User: The target is a tail protein from metagenomes: MARVTRTITSDAFTDPVKLSGYFNLSISGTWTGTITVQRSFDLGDTWHDVDTFTANTEEYGLEPEHTNAVYYRIGAKSSAFTGGSCNLRLSN

The starting nanobody, numbered sequentially, is: QVQLVESGGGLVQPRGSLRLSCAASGFTFSNRYMSWYRQAPGKEREMVSTISTNGKYTNYSDSVKGRFTISRDNAKNTVYLHMNSLKPEDTAVYYCNAGPFRKNPWGQGTQVTVSS

Predicted starting complex, target first:
């Protein structure tokens, strides 16, 4: 089982988490801005945007790669967090 | 607005072949992995195949592995499913979707019918 969380009040990301198969996403709190989910195929050296969210969300995703490590993180890119406090979680 | 438009389905004989296409718009296609799903009458929509953003990583459900090939053309914002050795149990409406999350709208799909 893998899990990362972070409560942010400014531009920041969770720590990386290795995910495969079905996983869960939670965005909650009272906040404004854009939250971005990113993936890495090189153990966190480079990150690629995979989706964005502008409201609280409970969602699941699917990472089909099972043999190679795929890392995820969730947070706000530079200048993307505009106010409040946002609770972030990625888990499976 | 996100749009996914599937095409290329039809009626085909067993052991035949079809090539499905999915034209995408309204998002940065090259940043999203793409998936094909299918739904047969009375069944849940099931994953068929996925392809990574650059095409390097692909995955297939066991029921289609070795028979179907997924590919993508990022210059044309299009994902493809080449289906070979078709069987009656492949009969379904086929849909594409942008991963990893299913929050994007689904298109009308494209019907594939494999008659015996």
């Amino acid at each position: 089982m893998a899990r990362v969380t972070r409560t942010i009040t400014s531009d920041a990301f969770t720590d990386p988490v290795k995910l495969s198969g079905y996983f869960n996403l939670s965005i909650s709190g009272t906040w404004t801005g854009t939250i971005t989910v990113q993936r890495s195929f090189d153990l966190g050296d480079t990150w690629h945007d995979v989706d964005t969210f502008t409201a609280n969300t409970e969602e699941y995703g699917l990472e089909p790669e099972h043999t190679n490590a795929v890392y995820y993180r969730i947070g706000a890119k530079s200048s993307a967090f505009t106010g409040g406090s946002c609770n972030l979680r990625l888990s499976n | 607005q996100v749009q996914l438009v599937e095409s290329g389905g039809g009626l085909v004989q067993p052991r035949g072949s079809l090539r499905l296409s999915c034209a995408a718009s309204g998002f940065t296609f090259s940043n999203r992995y793409m998936s094909w799903y299918r739904q047969a009458p009375g069944k849940e929509r099931e994953m068929v195949s996925t392809i990574s953003t650059n095409g390097k990583y692909t995955n297939y459900s066991d029921s289609v592995k070795g028979r179907f090939t997924i590919s993508r053309d990022n210059a044309k914002n299009t994902v493809y499913l080449h289906m070979n050795s078709l069987k009656p149990e492949d009969t379904a409406v086929y849909y594409c979707n942008a991963g990893p999350f299913r929050k994007n709208p689904w298109g009308q799909g494209t019907q594939v019918t494999v008659s015996s």

All structures and outcomes here are computed predictions, untested by experiment. How does the nanobody fare in the first trial, with phenylalanine in place of Tyr57, asparagine in place of Gly99 and aspartate in place of Phe101?

Reply: It ranks lower, so the start remains the incumbent. Neither version has a reliable placement on the target, so contacts cannot explain the result.

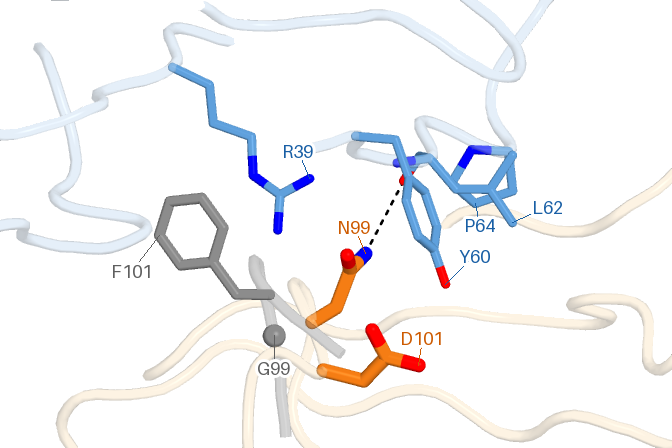
Asp101 and Asn99 near target Arg39, Tyr60, Leu62 and Pro64, with the old binder overlaid on the new pose (old side chains gray, new orange, target blue). Only one of the repeated predictions is pictured each time, with dashes for its possible hydrogen bonds; only those that persist from model to model count as bonds in the text.

User: What about glycine in place of Arg102?

Reply: This is expected to hurt. CDR3 loses a charge and gains flexibility, but the placement stays uncertain.

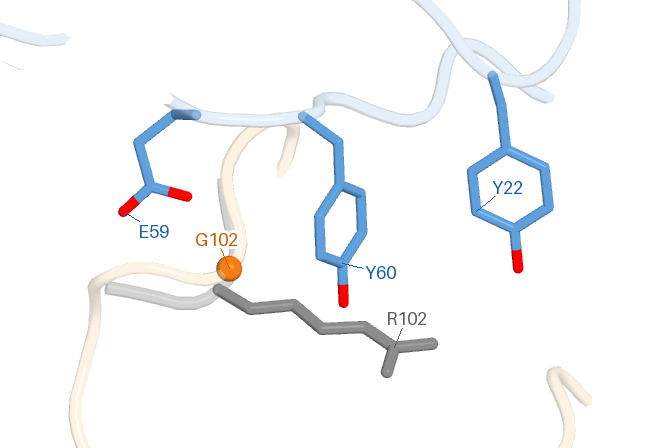
Gly102 replacing arginine near target Tyr22, Glu59 and Tyr60.

User: Histidine in place of Arg32, phenylalanine in place of Tyr33 and methionine in place of Pro100?

Reply: Together they rank lower. These CDR1 and CDR3 mutations yield no dependable interface to interpret.

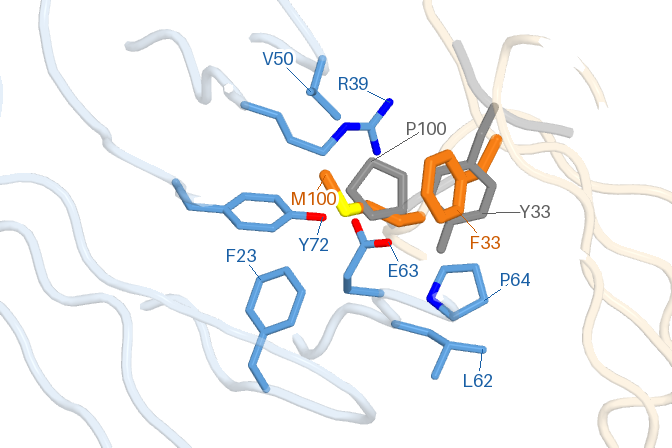
The new Met100 and Phe33 near target Phe23, Arg39, Val50 and Pro64.

User: Tryptophan in place of Asn59?

Reply: It is predicted to be tolerated, ranking about level, and is not kept. The model can now place this CDR2 residue, with its broad ring against target Pro64.

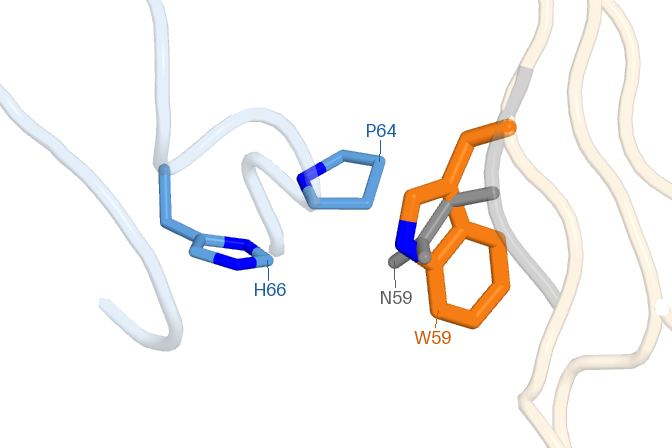
Trp59 replacing asparagine near target Pro64 and His66.

User: Phenylalanine in place of Tyr33, alone?

Reply: That ranks lower. Only a hydroxyl is removed, but with neither complex well defined, its role is unclear.

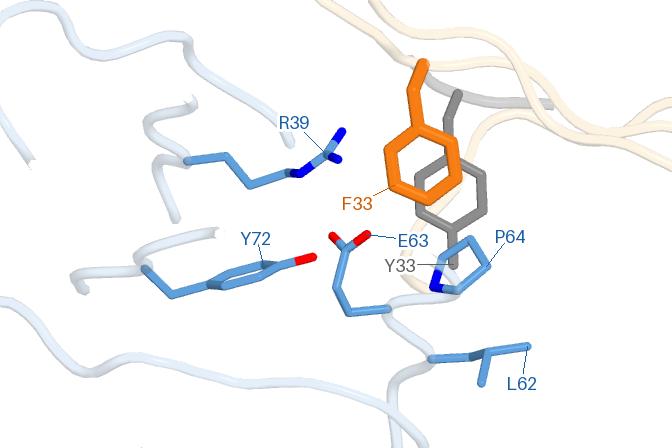
Phe33 replacing tyrosine near target Arg39, Leu62 and Pro64.

User: Isoleucine in place of Pro100?

Reply: This is expected to help, and it becomes the incumbent. The previously uncertain complex now has a defined arrangement, with Ile100 of CDR3 nestled among target Phe23, Val50, Pro64 and Tyr72. A branched hydrocarbon plausibly suits this hydrophobic patch, and removing proline may also free the backbone.

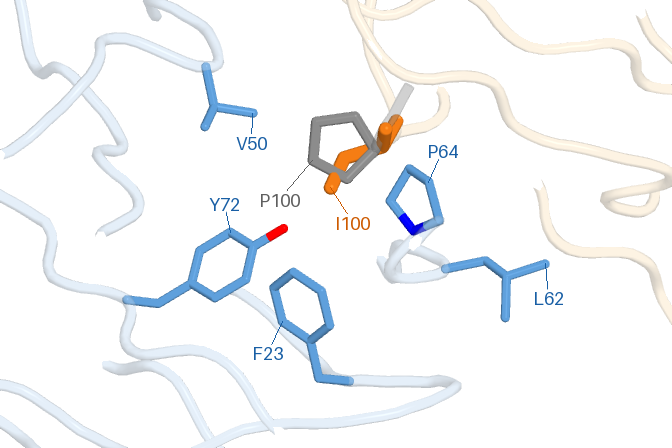
Ile100 replacing proline among target Phe23, Val50, Pro64 and Tyr72.

User: With Ile100 kept, how about glycine in place of Ser52?

Reply: It is predicted to be very damaging. Ser52 only grazes target Pro64, which hardly explains why the placement becomes unreliable. Glycine may loosen CDR2.

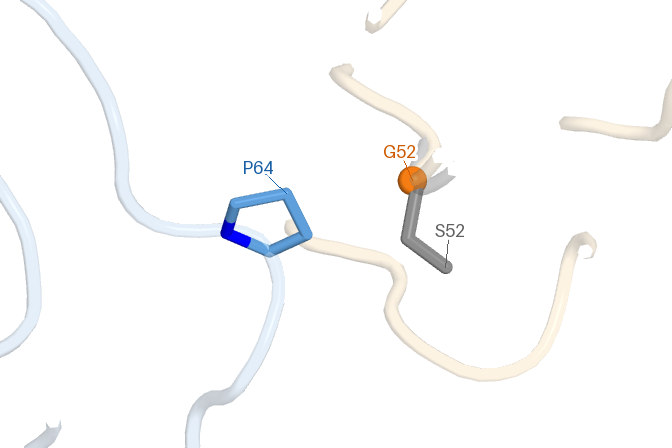
Gly52 replacing serine near target Pro64, overlaid on the earlier pose.

User: Aspartate in place of Tyr57?

Reply: That ranks far lower. Tyr57 in CDR2 rests against target Pro64 and Glu65, while the variant has no clear placement. Losing the ring and bringing a negative charge near that glutamate could both contribute.

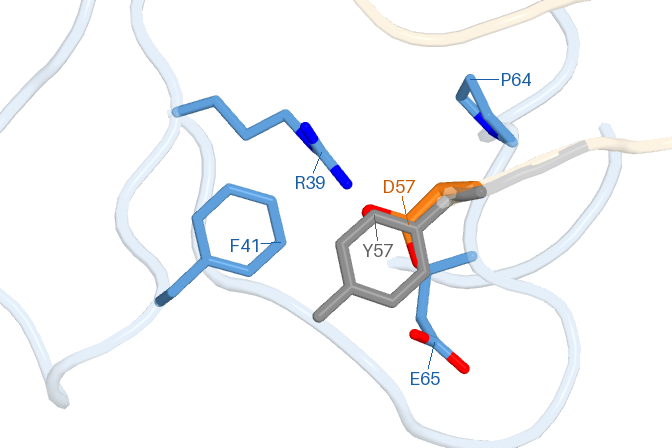
Asp57 replacing tyrosine near target Pro64 and Glu65, overlaid on the earlier pose.

User: Histidine in place of Asn31?

Reply: This is expected to hurt badly. Asn31 in CDR1 has no consistent target partner, so contacts do not explain why the complex becomes uncertain.

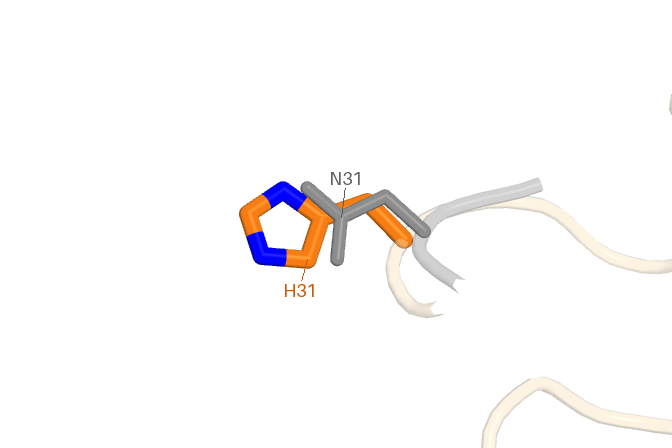
His31 replacing asparagine, with no target residue close enough to draw.

User: Glycine in place of Lys103?

Reply: The variant ranks far lower. Lys103 forms a salt bridge with target Asp51 and a hydrogen bond to the backbone of target Thr52. Glycine has no side chain to supply either, which may be why the defined interface disappears.

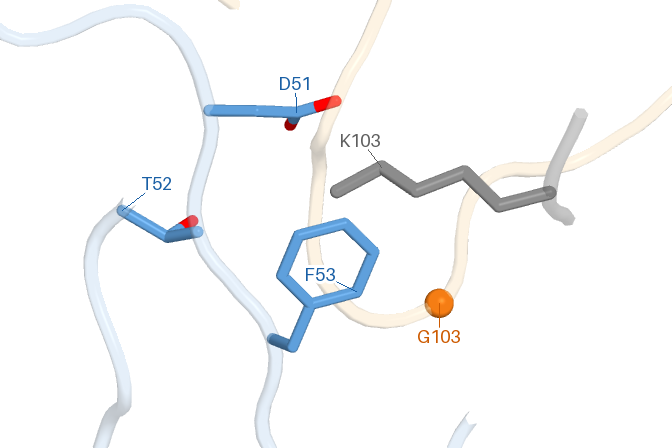
Gly103 replacing lysine near target Asp51, Thr52 and Phe53, overlaid on the earlier pose.

User: Aspartate in place of Tyr33, arginine in place of Lys56 and alanine in place of Ile100?

Reply: The combination is predicted to be very damaging. In the incumbent, Tyr33 hydrogen-bonds to target Arg39 and touches target Pro64, Ile100 fills the hydrophobic patch, and Lys56 has no regular partner. The variant cannot be placed reliably, perhaps for lack of nonpolar bulk, though no single mutation can be blamed.

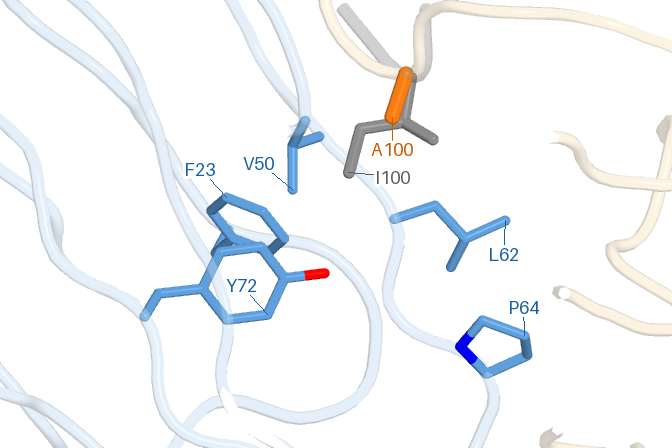
Ala100 replacing isoleucine near target Phe23, Val50, Pro64 and Tyr72.

User: Just valine in place of Ile100?

Reply: It ranks lower, and the placement turns uncertain. Valine is also branched but one carbon smaller, suggesting that the patch rewards isoleucine's reach.

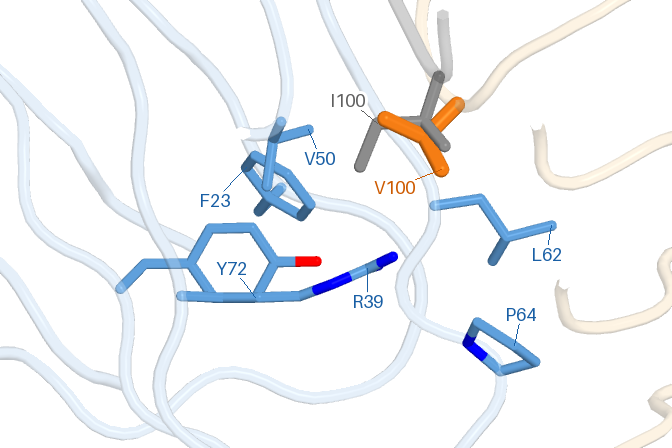
Val100 replacing isoleucine near target Phe23, Val50, Pro64 and Tyr72.

User: Histidine in place of Asn31, leucine in place of Tyr33 and tryptophan in place of Asn59?

Reply: This is predicted to be highly advantageous, and all three enter the incumbent. The nanobody shifts on the target. His31 brushes target Asp49, while Leu33 gives up tyrosine's hydrogen bond and lies against target Arg39 and Val50. Asn59 touched target Leu62, Pro64 and His66 and bonded to the Glu63 backbone; Trp59 instead covers target Pro64 and Glu65 and hydrogen-bonds to the Pro64 backbone.

Elsewhere, the nanobody's Arg32, Met47 and Tyr57 gain contact with target Asp51, Pro64 and His48, respectively. Its Met47 leaves target Tyr60, and its Thr50 loses a bond to the target Leu62 backbone. Since His31 alone ranks far lower and Trp59 alone about level in earlier trials, the mutations may depend on their context. Leu33 is never isolated.

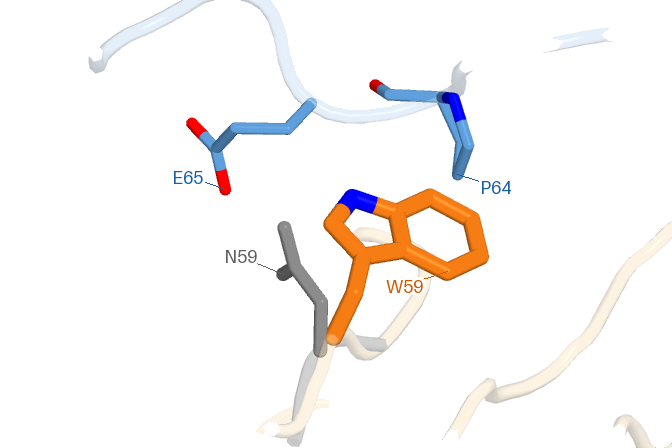
Trp59 replacing asparagine near target Pro64 and Glu65, with the old binder overlaid on the new pose.

User: Tyrosine in place of Arg32, tyrosine in place of Trp59 and tryptophan in place of Lys103?

Reply: They rank far lower, with no trustworthy placement. Arg32 and Lys103 both form salt bridges with target Asp51, so losing their charges is a plausible cause. The smaller ring at 59 might also cover target Pro64 less well.

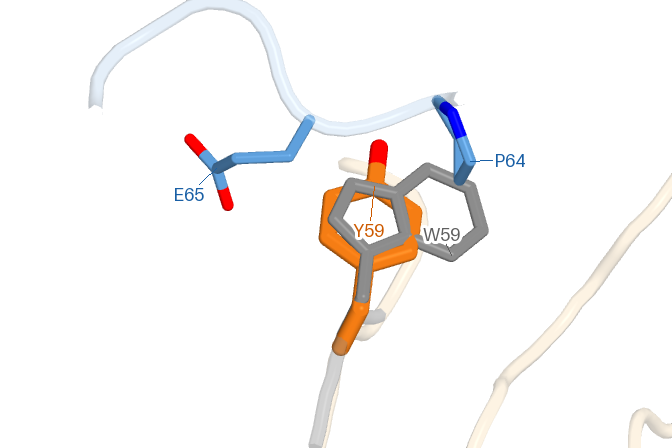
Tyr59 replacing tryptophan near target Pro64 and Glu65, overlaid on the earlier pose.

User: Isoleucine in place of Arg102?

Reply: It is expected to hurt greatly. Isoleucine still touches target Tyr60, but the hydrogen bond to that residue goes, as does one from the nanobody backbone to target Glu59. Leu33 and Tyr57 also lose contact with target Val50 and His48, respectively. Nonpolar contact alone seems insufficient here.

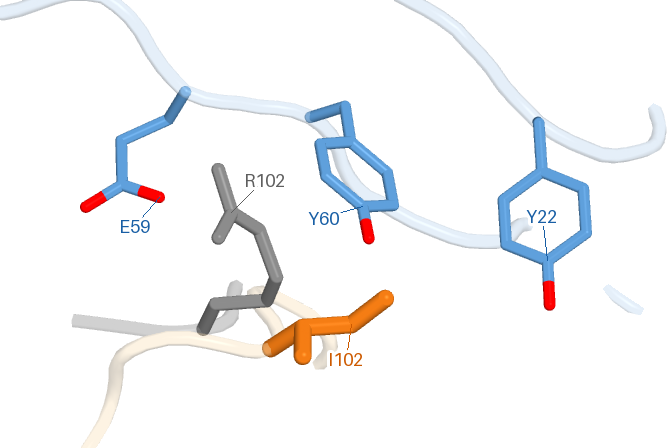
Ile102 replacing arginine near target Tyr22, Glu59 and Tyr60.

User: Aspartate in place of Thr53?

Reply: This ranks higher and becomes the incumbent. Thr53 in CDR2 simply leans on target Asp49. Aspartate keeps that contact and adds hydrogen bonds to target His48 and the Asp49 backbone, which apparently outweigh having two negative charges close together. His31 also settles against target Asp49 and Leu33 gains a backbone-to-backbone hydrogen bond with target Val50, although Trp59 loses its bond to target Pro64.

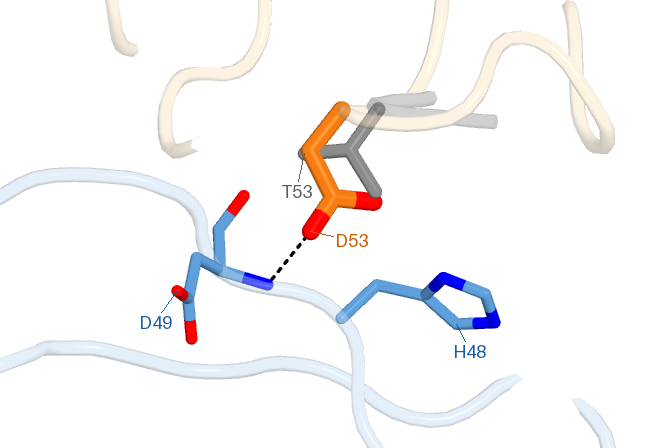
Asp53 replacing threonine beside target His48 and Asp49.

User: Arginine in place of Asp53, tryptophan in place of Phe101 and lysine in place of Arg102?

Reply: The set is predicted to be very damaging, leaving the complex unresolved. It removes Asp53's hydrogen-bonding group, alters the contact with target Tyr60, and enlarges Phe101, which sits among target residues including Phe23, Leu25, Val37 and Phe53. Tryptophan may crowd that pocket, but the effects cannot be separated.

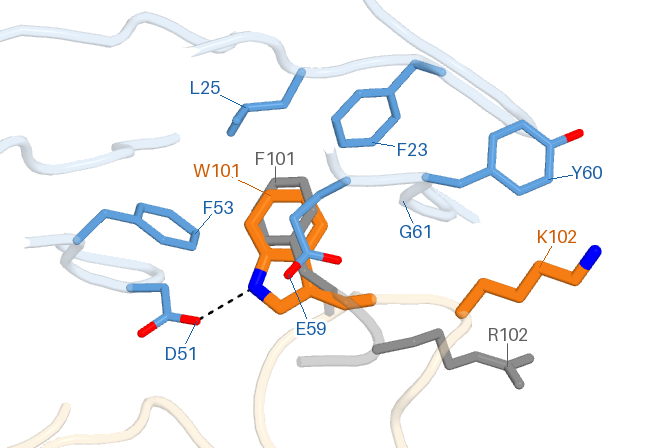
The new Trp101 and Lys102 near target Phe23, Leu25, Phe53 and Tyr60.

User: Phenylalanine in place of Leu33?

Reply: That ranks far lower. Phenylalanine retains leucine's interactions with target Val50 and also reaches target Arg39, Phe41, His48 and Asp49. However, the nanobody's His31, Met47 and Phe101 lose contact with target Asp49, Leu62 and Glu59, respectively. The ring may gain local contact at the expense of the wider fit.

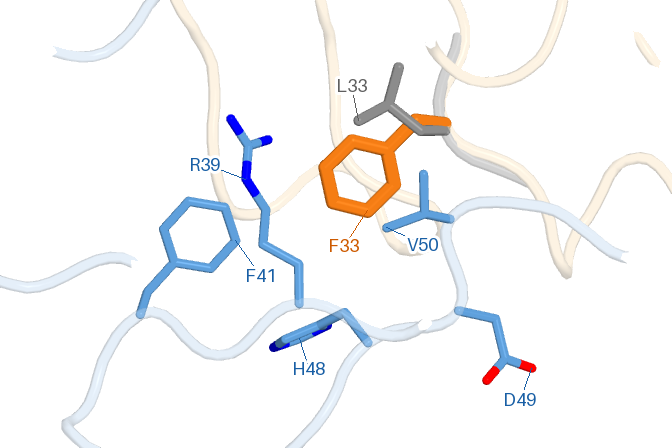
Phe33 replacing leucine among target Arg39, Phe41, His48, Asp49 and Val50.

User: Methionine in place of Gly99?

Reply: This is expected to hurt severely. Gly99 lightly touches target Val50 and Asp51, whereas methionine finds no lasting partner, and His31 loses its contact with target Asp49. CDR3 may need glycine's small size or backbone freedom here.

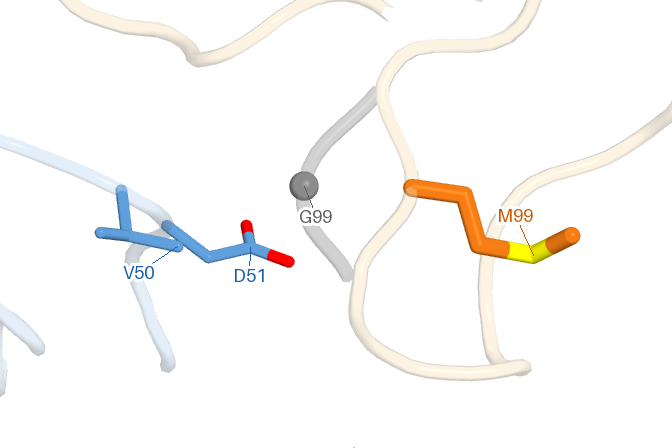
Met99 replacing glycine near target Val50 and Asp51.

User: Which design is best overall?

Reply: The incumbent carrying His31, Leu33, Asp53, Trp59 and Ile100 ranks far higher than the start and has a confidently predicted interface.

Its sequence is: QVQLVESGGGLVQPRGSLRLSCAASGFTFSHRLMSWYRQAPGKEREMVSTISDNGKYTWYSDSVKGRFTISRDNAKNTVYLHMNSLKPEDTAVYYCNAGIFRKNPWGQGTQVTVSS

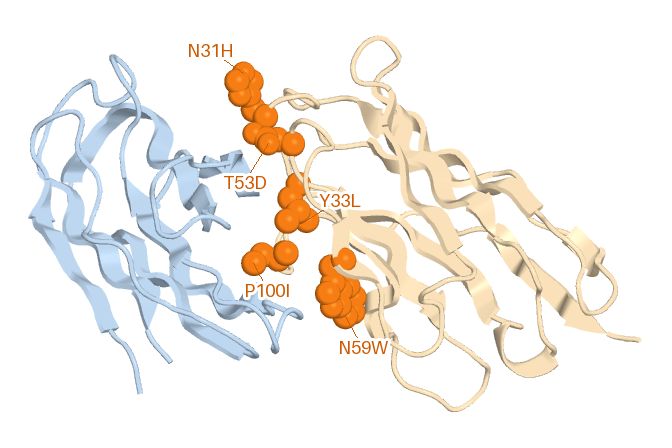
The final complex, with the target pale blue, the nanobody pale orange and side chains that differ from the start as orange spheres.

User: What does this target want from a binder?

Reply: The predictions favor a hydrophobic CDR3 tip on the target's strands, with Ile100 against target Phe23, Val50 and Tyr72, and Phe101 in the neighboring pocket. Around it, they favor positive charges at binder positions 32 and 103 to pair with target Asp51, arginine at 102 against target Tyr60, and aspartate at 53 to hydrogen-bond with target His48 and the Asp49 backbone.

His31, Leu33 and Trp59 are favored as a set, meeting target Asp49, Val50 and the Pro64 loop, respectively. Tyr57 adds an aromatic contact with target Phe41 and His48, and framework Met47 a nonpolar one with target Leu62 and Pro64.

On the binder, the predictions argue against shortening Ile100, phenylalanine at 33, methionine at 99, aspartate at 57, isoleucine at 102, and glycine at 52, 102 or 103. They favor side chains that preserve the fit of the whole interface over those that merely touch more of the target.